# Designing a minibinder against a Bacillota 8-oxo-dGTP diphosphatase

A surface of strands and loops presents a mixed chemical problem: hydrophobic side chains, charges and backbone polar groups lie close together, and a binder must suit them all at once. The site on this Bacillota 8-oxo-dGTP diphosphatase posed that problem for a 94-residue helical minibinder. All structures and binding outcomes here were predicted by computation, and none came from an experiment.

Target sequence: MITVTAAIIVSNRKVLITKRSENMSIPNLWEFPGGKLKENESLEDCVVREINEELRVRIKVLRHFTTNHHRYDFGYIKLISFITKIESGFIELKEHADIKWVGVDDLSNYKFAPADIPVVRKLEEEGIWASIQD

Starting binder: GENVSALDLKNPEALREFLFELLERLEKMSKKEAAKFLKNVVDMIPEKFRKLVFGKVVDDAKDFEKIVKYVKENKDKIRKKIEKEIEKLKKKLQ

This is the structural model for those sequences.
Amino acid sequence: MITVTAAIIVSNRKVLITKRSENMSIPNLWEFPGGKLKENESLEDCVVREINEELRVRIKVLRHFTTNHHRYDFGYIKLISFITKIESGFIELKEHADIKWVGVDDLSNYKFAPADIPVVRKLEEEGIWASIQD
Amino acid sequence: GENVSALDLKNPEALREFLFELLERLEKMSKKEAAKFLKNVVDMIPEKFRKLVFGKVVDDAKDFEKIVKYVKENKDKIRKKIEKEIEKLKKKLQ
Repeated sequence: MITVTAAIIVSNRKVLITKRSENMSIPNLWEFPGGKLKENESLEDCVVREINEELRVRIKVLRHFTTNHHRYDFGYIKLISFITKIESGFIELKEHADIKWVGVDDLSNYKFAPADIPVVRKLEEEGIWASIQD
Repeated sequence: GENVSALDLKNPEALREFLFELLERLEKMSKKEAAKFLKNVVDMIPEKFRKLVFGKVVDDAKDFEKIVKYVKENKDKIRKKIEKEIEKLKKKLQ
């Protein structure tokens, strides 16, 4: 099982989605950016590190949003998603093909990687700030 | 309601630093480079300041080049407007 963190980066009531490049596994689909947890790394440190590596910005984790599981051909993943905000830097795409800032109600216009679909559905149902009970 | 943004109106010094760095980067870039850069970062800017920095035209792909011209020609005016609005935010947060 592979533990993966993802960042739901919020600005102006929009969330940032990123498009996987042609050269990535699960190519050309949208996702919330993030990456694999390393040994001896906290979940929050993981997501902060991954966003800095991929987008060159520093984020602050505000809270956990959801955890879901998905089976891909290459492995079984546990996806842990956090609500975050950017504290500094300017977005620079290093690995992803594109980015979009999207209102929650417009997320359905985009094709997401399968593991991210439950995250999208929860955002559509609850909004960014609806519930924090976990 | 409350917006949670990258450059929150509740942190005026961080917002000032971000906007001034943005202006400095745009000044040093070619028009083509600046247009590509703006495409990635424009939505990081709170809407209130986006209009101050870029004027009225931010939603058209061709407008990024016009925005760059506007910024380069009006840098000092834009900096003064940013400082004025930042000081207003600081006073509201006291």

Each design was made from, and compared with, the best one so far, called the baseline. All changes were to binder residues.

## N40L and K84E

With N40L in helix 2 and K84E in helix 5, the design ranked better and became the baseline. N40 had only grazed target I91, L93 and I99, whereas L40 packed against I91, E92 and I99 and made a backbone hydrogen bond to target W101. Position 84 had no lasting contact in either form. Leucine's fit to a largely hydrophobic patch was the likelier cause, though it was not tested alone.

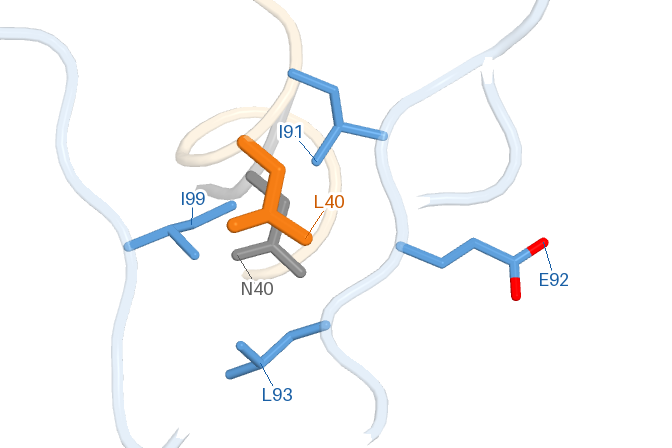
N40L beside target I91, E92, L93 and I99, with the old side chain gray, the new one orange and target residues blue. Only one of the repeated predictions is pictured each time, with dashes for its possible hydrogen bonds; the description keeps to bonds found in a majority of the models.

## F18L and E47N

Combining F18L in helix 1 with E47N in helix 3 gave a poorer predicted binder. L18 still lay against target F90, and N47 turned a marginal contact with target N12 into packing and a backbone hydrogen bond. Losing an aromatic partner for F90 may have outweighed that gain, but either change could have been responsible.

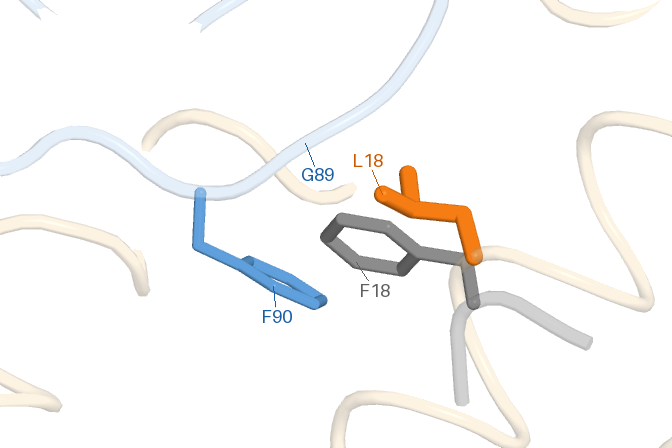
F18L beside target G89 and F90.

## F18R

On its own, F18R came out behind in the prediction. Arginine hydrogen-bonded to the backbone of target E87 and G89 and rested on S88, but no longer packed against F90. The polar contacts apparently could not replace the contact between rings.

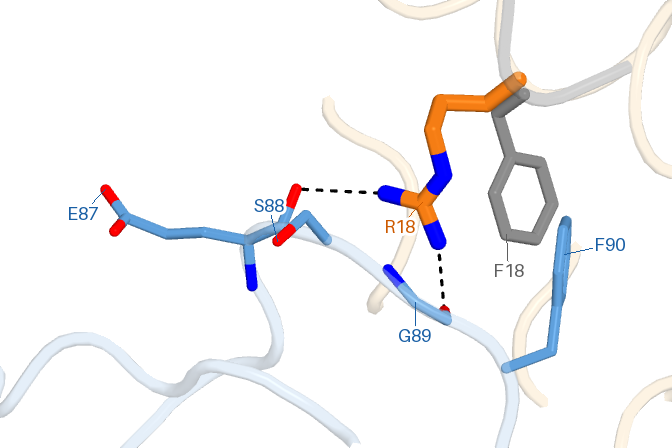
F18R with target E87, S88, G89 and F90.

## F18W

The calculation favored F18W, which was carried forward. Tryptophan kept the packing against target F90 and added a hydrogen bond to the G89 backbone, plausibly because indole offers both an aromatic face and an NH donor. Elsewhere, binder S5 settled against target E87, binder A6 formed a backbone-to-backbone hydrogen bond with that residue, and binder L40 reached target L93.

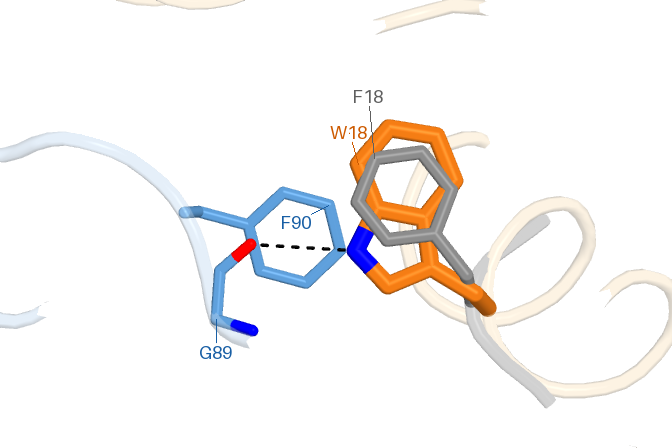
F18W beside target G89 and F90.

## S5N and E21R

The design with S5N in the N-terminal loop and E21R in helix 1 ranked far worse. The binder shifted on the target: position 5 left target E87 to hydrogen-bond with the N12 backbone, binder L7 slid from target I86 to E87, and binder A6 lost its backbone bond. R21 still touched target F90, so the displaced loop seemed the likelier problem, whichever change drove it.

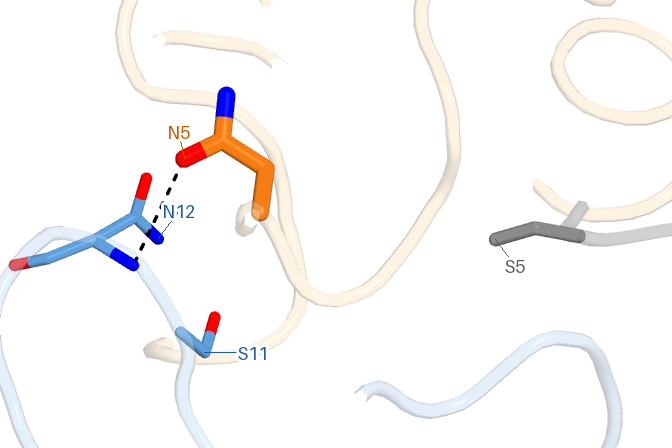
S5N near target S11 and N12, with the old binder laid onto the new pose.

## L40K and P46E

L40K, together with P46E in the loop after helix 2, was strongly disfavored by the calculation. L40 had covered target I91, E92, L93 and I99, while P46 had only brushed target N12. The altered binder could not be placed reliably, leaving no new contacts to interpret. A charge on the hydrophobic patch could have been costly, as could the loss of proline's rigidity.

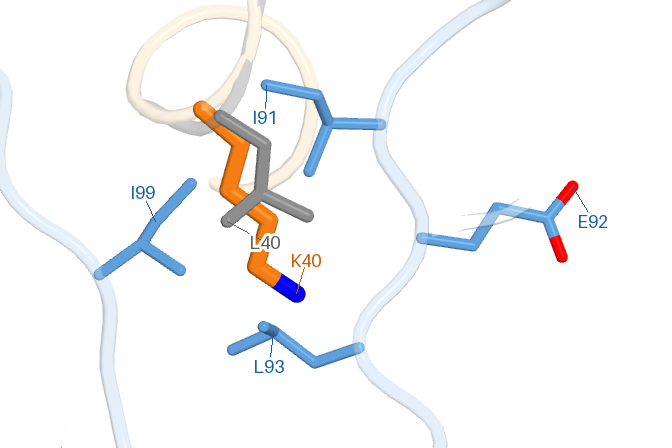
L40K with target I91, E92, L93 and I99.

## R25K and D43G

R25K in helix 1 and D43G in helix 2 came out ahead in the prediction, and both joined the baseline. K25 lay against target F90 as arginine had. G43 kept the backbone hydrogen bonds to target S11 and N12 but gave up aspartate's salt bridge with K14 and packing against W101. These contacts did not explain the gain. Glycine may have eased the backbone geometry near the helix end, but its effect was not isolated.

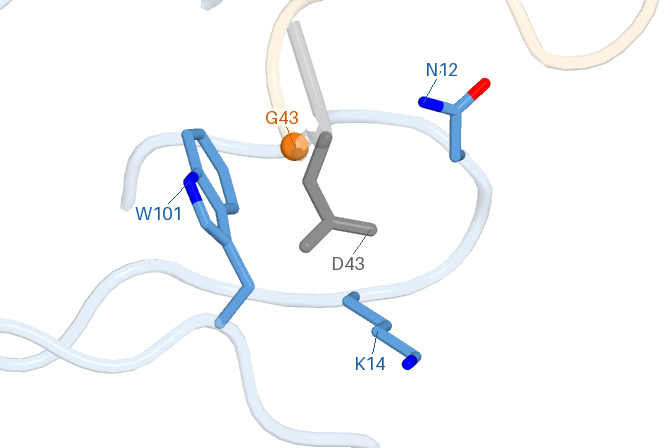
D43G near target N12, K14 and W101.

## K39R and M44Q

The helix 2 changes K39R and M44Q left the ranking about the same, and neither was kept. R39 preserved the salt bridge with target D98. Q44 retained methionine's packing against target I86 and I91, lost F90, and hydrogen-bonded to the G89 and I91 backbone. Those bonds may have offset the lost packing, which extended to binder N3, S5 and L40 against target R58, E87 and I91, respectively.

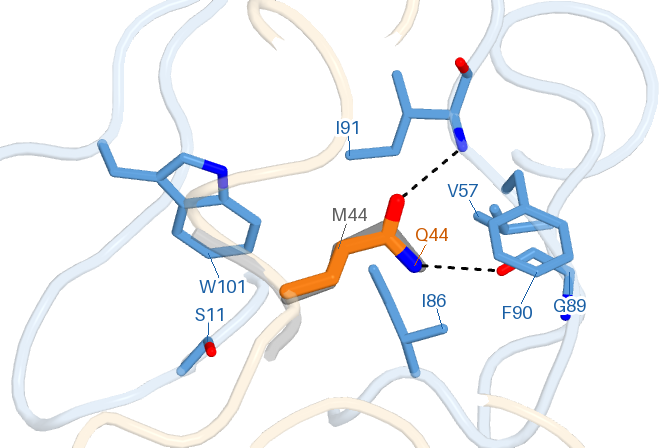
M44Q among target residues including I86, G89, F90 and I91.

## N3D and L7V

With N3D and L7V in the N-terminal loop, the design was expected to be a much weaker binder. N3 had rested on target R58, but D3 made no lasting contact despite its complementary charge. The shorter V7 hardly reached target I86, suggesting that leucine's length had helped seat the loop. Binder S5 also left target E87, and binder K39 lost its salt bridge. The two changes were not tested separately.

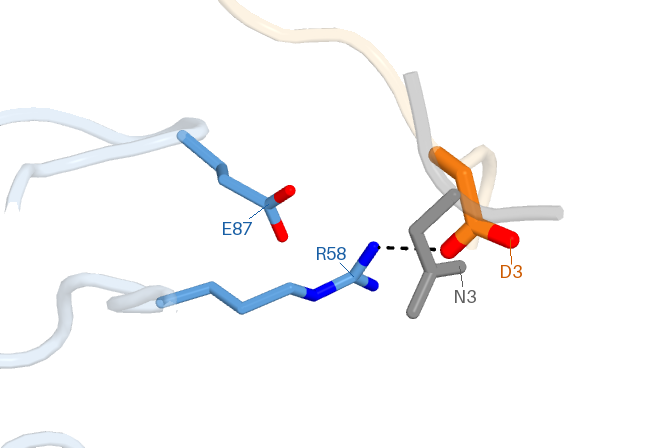
N3D near target R58 and E87.

## F37Y

F37Y, in helix 2, ranked worse. Phenylalanine had packed against target F90, while tyrosine only skimmed it, and binder N3 lost target R58. The added hydroxyl was probably hard to accommodate in this nonpolar cluster.

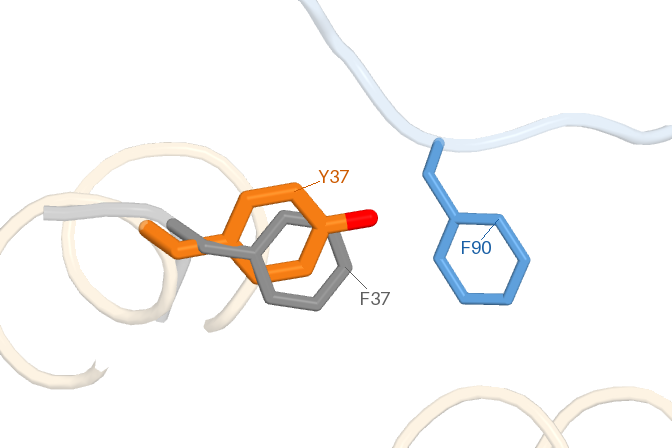
F37Y beside target F90.

## K25P and R50L

A far poorer predicted binder resulted from K25P in helix 1 and R50L in helix 3. Position 25 lost target F90, position 50 lost its faint contact with target N12, and binder N3 came away from target R58. Proline lacks the backbone NH that a helix relies on, making it the more likely culprit.

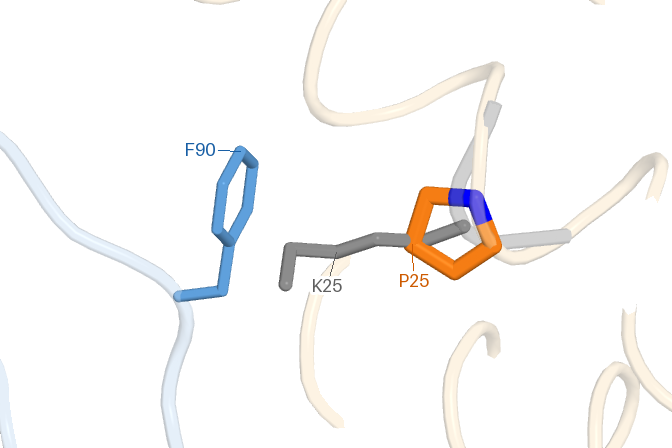
K25P beside target F90.

## V4Y and K25V

Pairing V4Y in the N-terminal loop with K25V put the design far behind in the prediction. Y4 lost valine's backbone hydrogen bond to target R58, and V25 scarcely met target F90. Binder N3 and K39 also lost their partners, target R58 and D98. Extra bulk in the loop and a short, branched side chain in the helix could each have contributed.

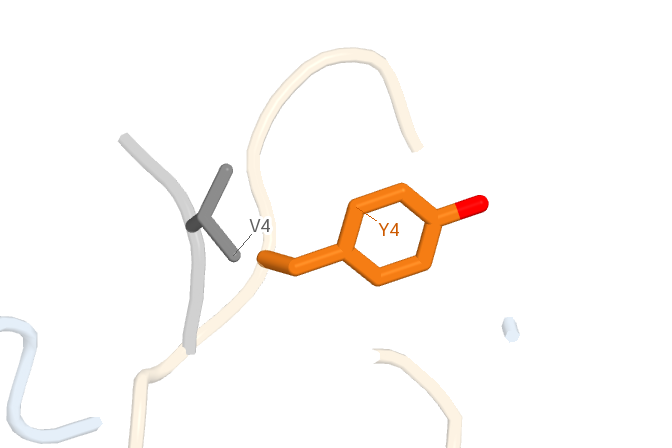
V4Y, with the old binder laid onto the new pose and no target residue close enough to draw.

## V4M

The single change V4M was disfavored by the calculation. The backbone hydrogen bond to target R58 gave way to a glancing contact with target E87. A longer side chain may have altered how the loop lay.

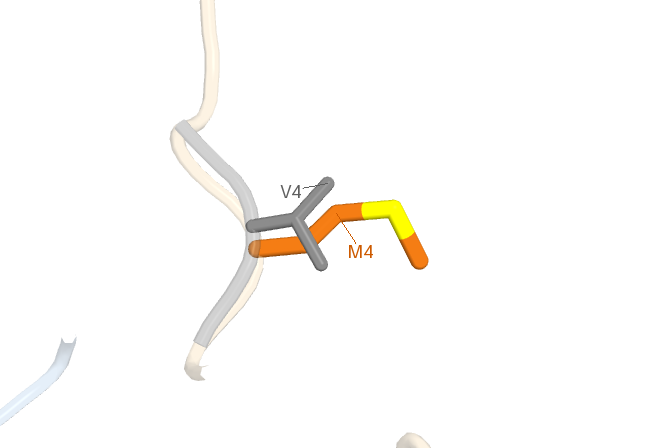
V4M, with no target residue close enough to draw.

## I45V

I45V, in the loop after helix 2, ranked about level with the baseline and was not adopted. Both residues hydrogen-bonded to target N12 through the backbone, which presumably made the missing methyl group unimportant.

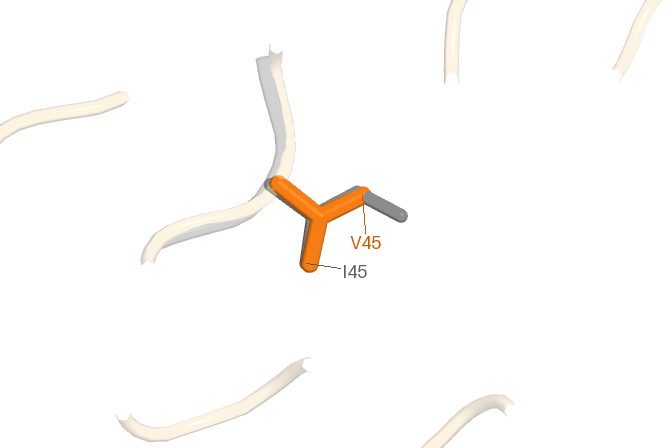
I45V, with no target residue near enough to show.

## V4G and I45V

Combining V4G with I45V made little difference to the ranking, so the baseline stood. V45 kept its bond to target N12. G4 lost the hydrogen bond to target R58 and only brushed R58 and E87, while binder N3 lost its packing. Those contacts thus seemed dispensable, and bulk better explained the results with methionine and perhaps tyrosine.

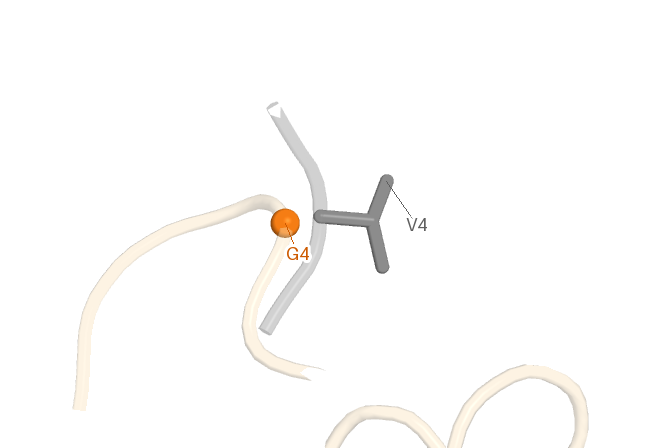
V4G, with no target residue near enough to show.

## W18I and L40I

The design carrying W18I and L40I ranked far worse. I18 still met target F90 but lost the hydrogen bond to G89. I40 kept target I91 and I99 and gained a backbone bond to W101, but lost L93. The binder shifted, bringing its V4 against target W129 and breaking the contacts of its N3, S5 and A6. This fitted a preference for an aromatic residue at position 18, although L40I may have shared the blame.

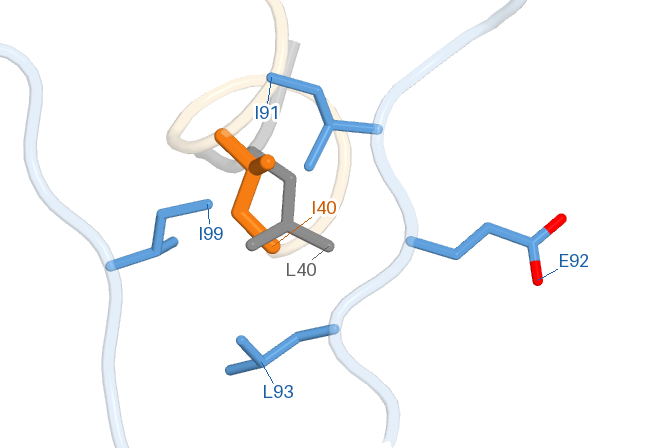
L40I with target I91, E92, L93 and I99.

## The combination of F18W, R25K, N40L, D43G and K84E

The best design carried these five changes. It ranked far better than the starting binder, and its interface was predicted with confidence.

Final binder: GENVSALDLKNPEALREWLFELLEKLEKMSKKEAAKFLKLVVGMIPEKFRKLVFGKVVDDAKDFEKIVKYVKENKDKIRKKIEEEIEKLKKKLQ

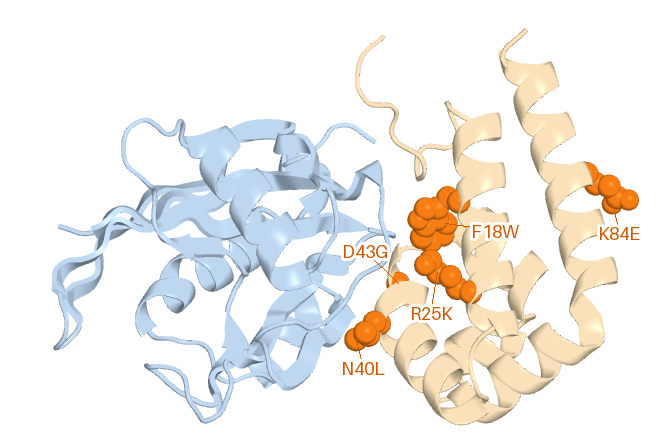
The final complex, with the target pale blue, the binder pale orange and side chains that differ from the start as orange spheres.

## What the predictions favored

The modelled interface centered on target F90, surrounded by binder W18, E21, L22, K25, F37, V41 and M44. The predictions favored an aromatic residue at position 18, best of all tryptophan, which also bonded to the target G89 backbone, and phenylalanine over tyrosine at 37. Paired changes suggested a long, helix-compatible side chain at 25, leucine at 40 for target I91, L93 and I99, and leucine at 7 for target I86.

Around this core, binder A6 made a backbone hydrogen bond to target E87, and binder G43, I45 and E47 did so to target N12. Position 43 needed no side chain, and 45 accepted isoleucine or valine. Binder D8 and K39 supplied complementary charges for target K85 and D98.

The calculation disfavored designs with a nonaromatic residue at 18, a hydroxyl at 37 or a larger side chain at 4. On the less certain evidence of paired changes, it also disfavored proline or valine at 25, lysine or isoleucine at 40, and changes that pulled the binder's A6 and L7 away from target E87 and I86.